Antibody Fv variants against a replicative DNA helicase

The target is a replicative DNA helicase from Bacillaceae.

Target sequence: MNLAEKSFLGSLIKADYLLKDTVIQPEQLESTRHQKLMRRMVELKRAGKNIDLISLTTLPDLESFGGMSYLAELLSYADLEKFDGTEKLILELWKEREKRNILTRAAMNDWEIVKVIAELDKTNQSKNEAV

Starting Fv, with heavy (H:) and light (L:) chains each numbered sequentially: VH: QVQLVQSGAEVKKPGASVKVSCKAFGYTFISYYIHWVRQAPGQGLEWVGWIYPYSGKTNYAQKFQGRVTMTRDTSISTAYMELSRLRSDDTAVYYCARGPLLHNRLDIWGQGTMVTVSS VL: DIQMTQSPSSVSASVGDRVTIACRASESISNELNWYQQRPGKAPQLLIYAASTLQSGVPSRFSGSGSGTDFTLTINSLQPEDFATYYCQQEYKPPLTFGGGTKLEIK

The two are predicted to dock like this:
Amino acid sequence: MNLAEKSFLGSLIKADYLLKDTVIQPEQLESTRHQKLMRRMVELKRAGKNIDLISLTTLPDLESFGGMSYLAELLSYADLEKFDGTEKLILELWKEREKRNILTRAAMNDWEIVKVIAELDKTNQSKNEAV
Amino acid sequence: QVQLVQSGAEVKKPGASVKVSCKAFGYTFISYYIHWVRQAPGQGLEWVGWIYPYSGKTNYAQKFQGRVTMTRDTSISTAYMELSRLRSDDTAVYYCARGPLLHNRLDIWGQGTMVTVSS
Amino acid sequence: DIQMTQSPSSVSASVGDRVTIACRASESISNELNWYQQRPGKAPQLLIYAASTLQSGVPSRFSGSGSGTDFTLTINSLQPEDFATYYCQQEYKPPLTFGGGTKLEIK
């Protein structure tokens, strides 16, 4: 479901104030390219810089994000009105991936059912704090 | 559960160095900053600096610039603080603490490591 | 550097009392002020961030207020476990700085 992640990242480029209060951690994105891009956005913000096409295109690893054309594509998916819903969808998709990982590890390691239930409950009840 | 576990107490002579470790559990290590804060006996809290585990970038309080080095090993989710050219007024409990990526609040603290510098 | 001035340095109070602790920054820090509780022999614990937001698990008898340079921590109806040292901390910019602490003692 890369469309939700494209909308999320595009919205951050369009309105970079959203980054400071987002509840999505970089590792909760499925795409490694998107995770790396979000971590670079964090670095720019920590350096006191705005996040926009100008600042992102000056990064030395721009081509690892798909270059200027991919950043423009992300921006075309920006939707500030749906940002909160997009965050919820990303979090739900991440929880589903984590539950599958838990079930795979449980099967590979022959976990007791009580341990499986405990790990699944932790994932379901995860609370995110602002970045 | 989310926690930070630090290495044990150290006794050092003036002029020596000390390296304190801080191992993270229960969260994604590269998604939070690690700060170091010290507290001399009977005194308040003093910020030493931070490290961003993803990149290894650091920021040190000016008082410690040139004597402190913060590093990390992401493969074992561990941060380190090394303080060199120790003096008696470096005697303190050294804490590691976790903070969010874009905020400087310290939401999880290690148990502290006592470093005693005596001649 | 932003200097944080905390007052009083100590206060003696009884269980059930209301206590107010003040913290002043040497320049405006917006709402970027945190409060920590440190019990004897323990690490500090985050109580309040962004001047007034309670950290998860913190009892509602704790509250914070203020913005700019002047901030307060209020503890309503003190409990035995509240006797500790309290620190404010600005998160506005490095170097991060703490107030000198307020020791809250049982009367």
């Amino acid at each position: 479901m890369n469309l939700a992640e494209k909308s999320f990242l595009g919205s951050l480029i369009k309105a970079d104030y959203l980054l400071k209060d987002t509840v999505i951690q970089p590792e909760q994105l499925e795409s490694t390219r998107h995770q790396k891009l979000m971590r670079r956005m964090v670095e720019l913000k920590r350096a006191g810089k705005n996040i926009d096409l100008i600042s992102l295109t000056t990064l030395p690893d721009l081509e690892s994000f798909g270059g200027m054309s991919y950043l423009a594509e992300l921006l075309s998916y920006a939707d500030l009105e749906k940002f909160d819903g997009t965050e919820k969808l990303i979090l739900e998709l991440w929880k589903e991936r984590e539950k599958r990982n838990i079930l795979t590890r449980a099967a590979m390691n022959d976990w007791e059912i009580v341990k499986v239930i405990a790990e699944l409950d932790k994932t379901n009840q995860s609370k995110n704090e602002a970045v | 559960q989310v926690q930070l576990v630090q290495s044990g107490a150290e006794v050092k002579k003036p002029g020596a160095s000390v390296k304190v470790s801080c191992k993270a559990f229960g969260y994604t290590f590269i998604s939070y900053y690690i700060h170091w804060v010290r507290q001399a006996p009977g005194q308040g809290l003093e910020w030493v600096g931070w490290i961003y585990p993803y990149s290894g970038k650091t920021n040190y309080a000016q008082k410690f610039q040139g004597r402190v080095t913060m590093t990390r090993d992401t493969s074992i989710s561990t941060a380190y603080m090394e303080l060199s050219r120790l003096r008696s007024d470096d005697t303190a409990v050294y804490y590691c603490a976790r903070g969010p990526l874009l905020h400087n609040r310290l939401d999880i603290w290690g148990q502290g490591t006592m470093v005693t510098v005596s001649s | 550097d932003i200097q944080m001035t905390q007052s009083p340095s100590s206060v003696s109070a009884s269980v059930g009392d209301r206590v107010t602790i003040a913290c002043r920054a040497s320049e405006s820090i917006s709402n970027e002020l945190n409060w920590y509780q440190q019990r004897p022999g323990k690490a500090p614990q985050l109580l309040i961030y962004a001047a007034s937001t309670l950290q998860s698990g913190v009892p509602s008898r704790f509250s914070g207020s203020g913005s700019g340079t002047d901030f307060t921590l209020t503890i309503n109806s003190l409990q035995p476990e509240d006797f500790a040292t309290y620190y404010c901390q600005q998160e506005y910019k490095p170097p991060l700085t703490f107030g000198g602490g307020t020791k809250l003692e049982i009367k």

The effects on binding described here may be plausible, but they and the structures are only predictions, not measurements.

The first design swaps a residue in CDR-H3, H:Leu102Asp, and is expected to hurt binding badly. In the parent sequence, meaning the best design so far, this leucine lies against the target's Leu19, Lys20, Val42, Lys45, Arg46 and Val131. The variant cannot be placed reliably, probably because a short, charged side chain is costly to bury among so many aliphatic groups.

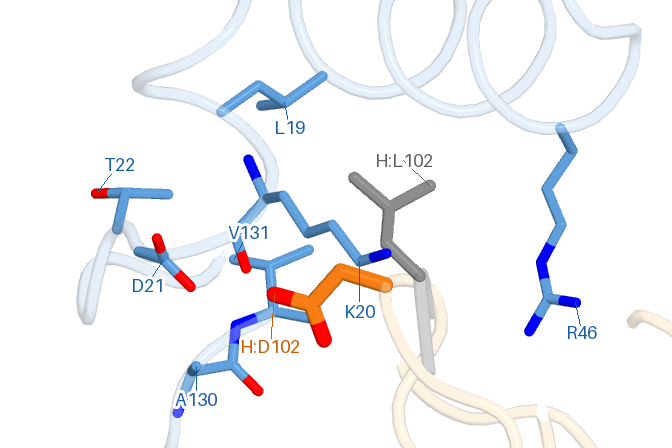
H:Leu102Asp laid onto the parent pose, with the old side chain gray, the new one orange and target residues, including Leu19, Lys20 and Arg46, blue. Each close-up shows one of several predicted models, with close polar atoms joined by dashes; the text counts only contacts that most of the models share.

H:Tyr52Ile, in CDR-H2, is also predicted to hurt a great deal. The tyrosine only grazes the target's Arg39, Val42 and Glu43, and the isoleucine gives no dependable model, so the contacts do not explain a loss this large.

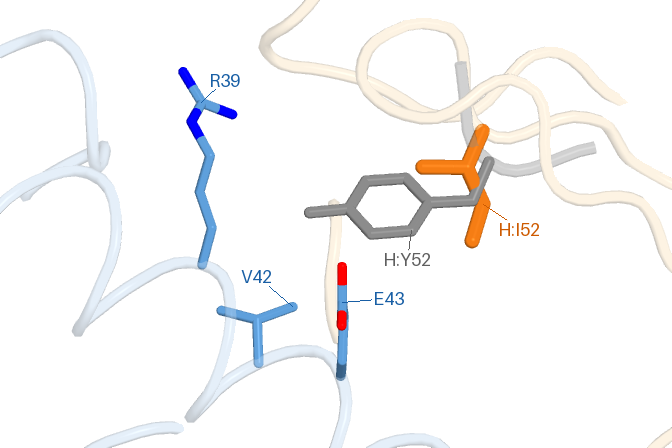
H:Tyr52Ile beside target Arg39, Val42 and Glu43.

With H:Pro100Asn, binding is expected to suffer. The proline's backbone accepts a hydrogen bond from target Arg46, which asparagine could in principle do too. The variant's pose is uncertain, leaving the cause open.

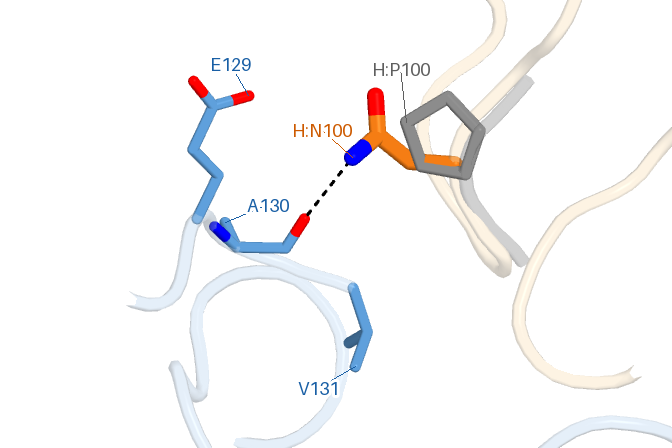
H:Pro100Asn near target Glu129, Ala130 and Val131.

The next swap, H:Tyr54Ser, is expected to hurt severely. The parent's ring rests on target Arg39, and with serine no convincing complex emerges. Serine is presumably too small to replace that packing surface.

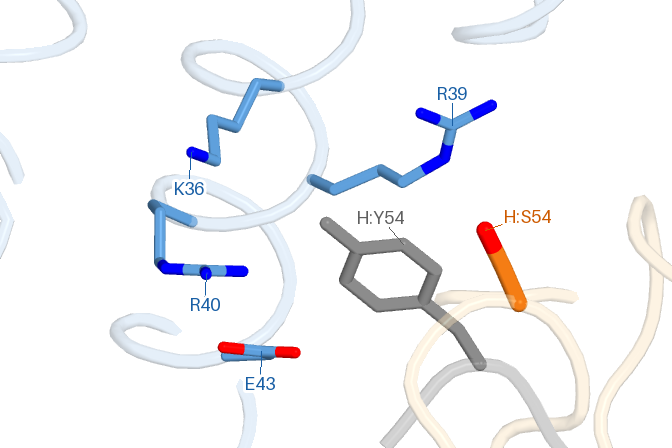
H:Tyr54Ser with target Lys36, Arg39, Arg40 and Glu43.

Back in CDR-H3, H:Leu102Trp carries a heavy predicted penalty. Leucine's snug seat by target Leu19 and Val42 gives way to an unsettled pose. Tryptophan is hydrophobic but much bulkier, so together with the aspartate result this suggests a site selective for size as well as nonpolar character.

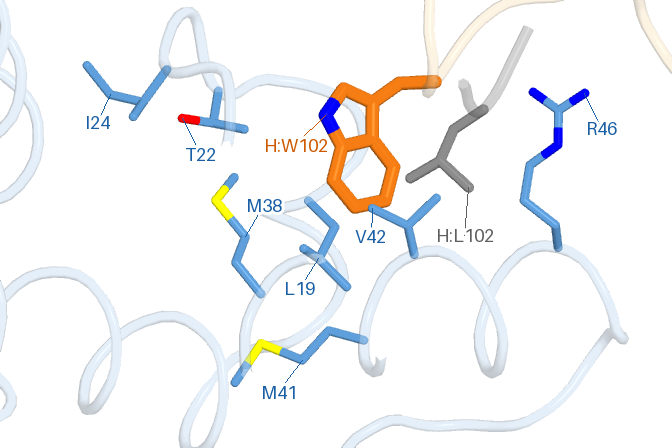
H:Leu102Trp among target residues including Leu19, Ile24, Met38 and Val42.

In CDR-H1, H:Ser31Asn is expected to hurt. The serine hydrogen-bonds to target Glu27. The longer amide may not reproduce that geometry, though without a trustworthy pose for the variant this is a guess.

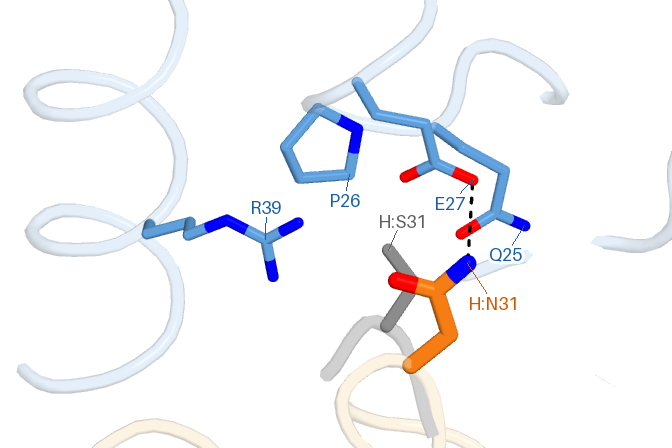
H:Ser31Asn near target Gln25, Pro26, Glu27 and Arg39.

H:Asn104Asp is expected to help, and this design becomes the parent sequence. A hydrogen bond to target Arg46 turns into a salt bridge with almost no change in side-chain shape. The added charge seems to outweigh the loss of packing between H:Trp50 and the same arginine.

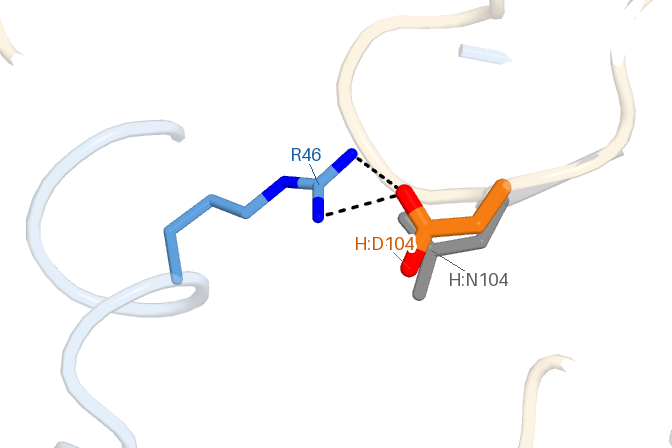
H:Asn104Asp with target Arg46.

On that background, H:Ser31Asp is predicted to help as well and is carried forward. In place of serine's hydrogen bond to target Glu27, the aspartate bonds to that residue's backbone, sits against target Pro26 and forms a salt bridge with target Arg39. That bridge, which neutral asparagine cannot make, may be what offsets the nearby negative charge of Glu27. Elsewhere, H:Tyr52 and H:Arg105 gain hydrogen bonds to the target backbone at Arg39 and Ala130, respectively, and H:Pro100 meets target Val131.

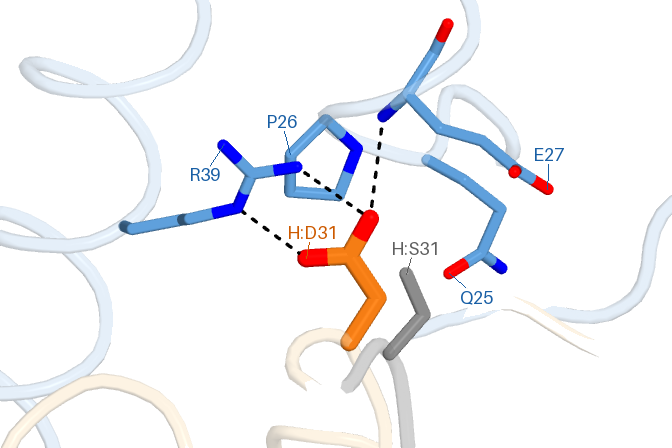
H:Ser31Asp alongside target Gln25, Pro26, Glu27 and Arg39.

The next design pairs H:Pro100Gly with H:His103Arg; together they are expected to help, and both enter the parent sequence. Glycine keeps the backbone hydrogen bond to target Arg46 but gives up proline's contact with target Val131. The histidine lies against the target's Lys20, Ala130 and Val131, with hydrogen bonds to Arg46 and Val131. Arginine retains the packing against Lys20 and Val131 and reaches target Asp21 for a salt bridge, despite the positive charge of Lys20 close by.

Around them, H:Tyr32 comes to rest on target Gln25, and H:Tyr33 and H:Trp50 regain contacts with target Arg46. H:Tyr52 loses its hydrogen bond, and H:Leu101 and H:Leu102 no longer pack against target Val131. The new salt bridge is an attractive explanation, but neither swap is tested alone, so neither can take the credit.

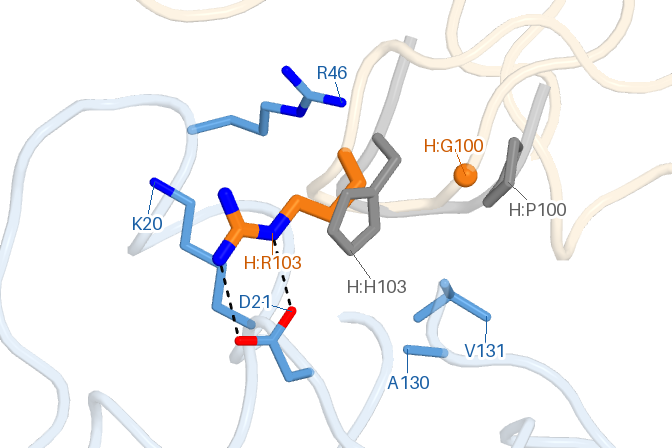
H:Pro100Gly and H:His103Arg with target Lys20, Asp21, Arg46, Ala130 and Val131.

Combining H:Tyr54Phe with H:Leu101Tyr is expected to hurt greatly. Phenylalanine keeps the ring's contacts with target Arg39 and Glu43 and adds Lys36 and Arg40. H:Tyr101 stays on target Val42, trades Pro26 for Gln25 and gains a backbone hydrogen bond with Val131. Meanwhile, H:Tyr33 loses its hydrogen bond to target Arg46. The larger ring in CDR-H3 may strain the fit, but the contacts do not clearly account for the loss, and the two swaps cannot be separated.

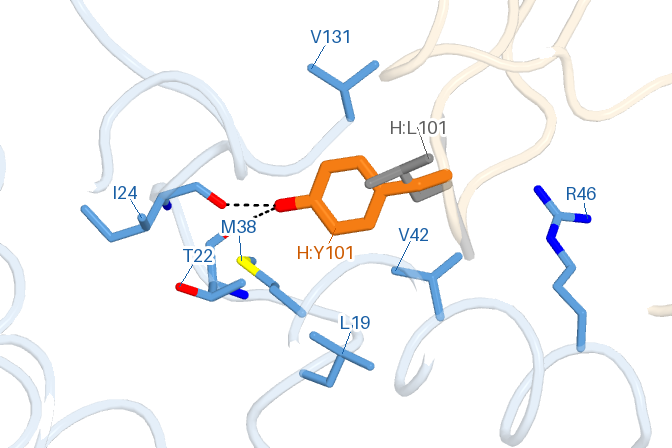
H:Leu101Tyr among target residues including Met38, Val42, Arg46 and Val131.

A large loss in binding is likewise predicted for H:Tyr32Asp with L:Glu32Gln. On the heavy chain, packing against target Gln25 is exchanged for a salt bridge to target Lys127, which also ends up near the positive H:Arg98. On the light chain, the salt bridge to target Lys20 dwindles to a glancing contact. The hydrogen bond from H:Tyr33 to target Arg46 disappears too. Either swap could be responsible, but the new ion pair apparently does not repay what is lost.

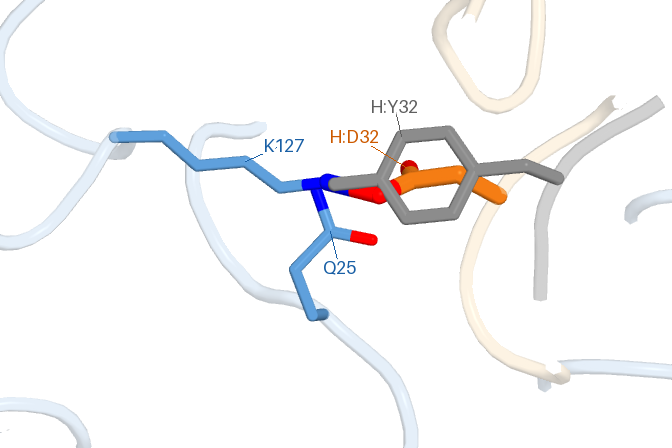
H:Tyr32Asp with target Gln25 and Lys127.

H:Leu101Ile together with H:Asp104Asn is expected to hurt markedly. Isoleucine holds on to target Val42 and Arg46 but loses Pro26, while asparagine reduces the salt bridge with Arg46 to a hydrogen bond. A salt bridge gained between H:Lys57 and target Glu43 does not rescue the design. The earlier single swap at H:104 suggests that losing the charge contributes; the isoleucine's share is unknown.

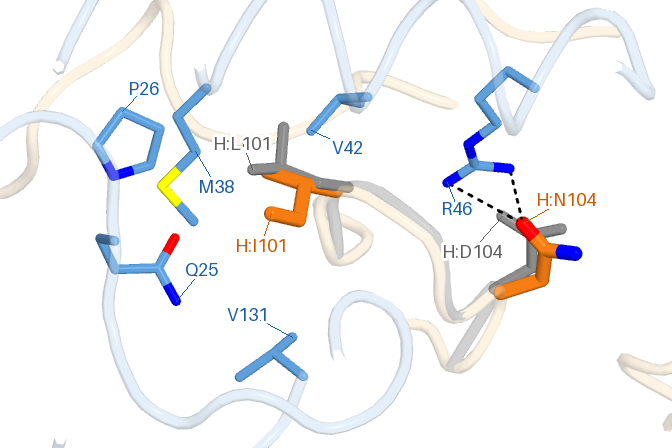
H:Leu101Ile and H:Asp104Asn near target residues including Pro26, Val42 and Arg46.

For H:Asp31Gln, the expectation is that it hurts. Glutamine merely leans on target Glu27, giving up the aspartate's salt bridge to Arg39 and its hold on the target's Gln25 to Glu27 stretch, although the H:Ile30 backbone picks up a hydrogen bond to Arg39. With both amides faring poorly here, a short acidic side chain looks to be the preference.

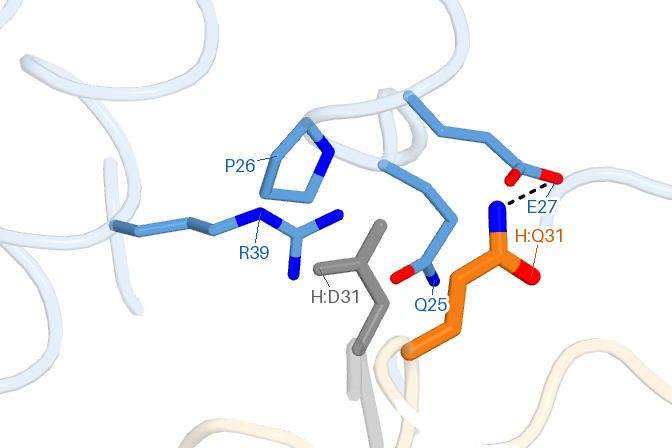
H:Asp31Gln beside target Gln25, Pro26, Glu27 and Arg39.

H:Arg105Thr is predicted to hurt. The arginine only brushes target Ala130, and threonine makes no lasting contact with the target. H:Trp50 also comes away from target Arg46, so the effect may be indirect, perhaps through the shape of CDR-H3.

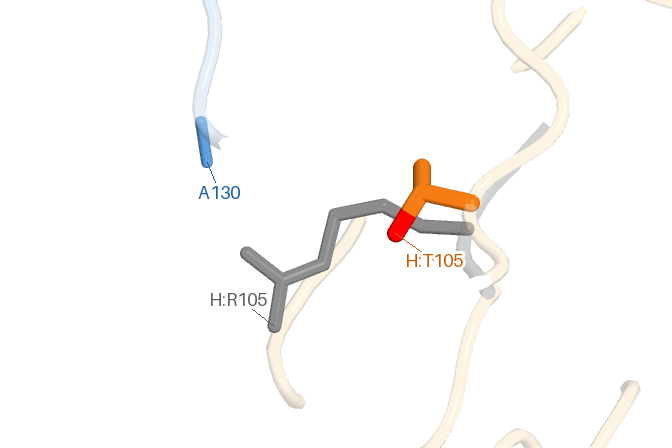
H:Arg105Thr near target Ala130.

The best design overall carries H:Ser31Asp, H:Pro100Gly, H:His103Arg and H:Asn104Asp. It is predicted to bind far better than the start, with moderate confidence in the modelled interface.

Its sequence: VH: QVQLVQSGAEVKKPGASVKVSCKAFGYTFIDYYIHWVRQAPGQGLEWVGWIYPYSGKTNYAQKFQGRVTMTRDTSISTAYMELSRLRSDDTAVYYCARGGLLRDRLDIWGQGTMVTVSS VL: DIQMTQSPSSVSASVGDRVTIACRASESISNELNWYQQRPGKAPQLLIYAASTLQSGVPSRFSGSGSGTDFTLTINSLQPEDFATYYCQQEYKPPLTFGGGTKLEIK

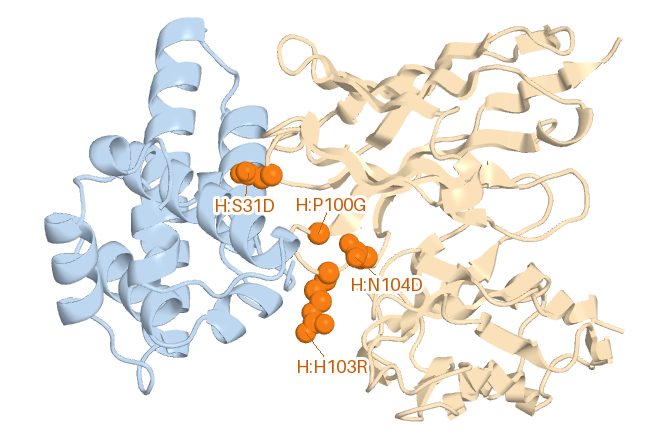
The whole final complex, with the target pale blue, the binder pale orange and side chains that differ from the start as orange spheres.

The predictions favor a binder that surrounds target Arg46 and fills the nonpolar patch beside it. Arg46 takes a carboxylate from H:104, aromatic packing from H:Tyr33 and H:Trp50, and backbone hydrogen bonds from H:100 and H:101. Leucines at H:101 and H:102 cover the target's Pro26, Val42 and Leu19 between them. Target Arg39 is best served by aspartate at H:31, with tyrosines at H:52 and H:54 lying along its helix. At the edge, H:Arg103 and L:Glu32 complement target Asp21 and Lys20, though these two, like H:Gly100 and H:Leu101, are tested only in paired swaps.

The same predictions argue against an acid or a bulky ring at H:102, smaller nonaromatic residues at H:52 or H:54, and neutral amides in place of the interface acids. They also disfavor asparagine at H:100 and threonine at H:105, the latter a reminder that a residue making little direct contact is not necessarily free to change.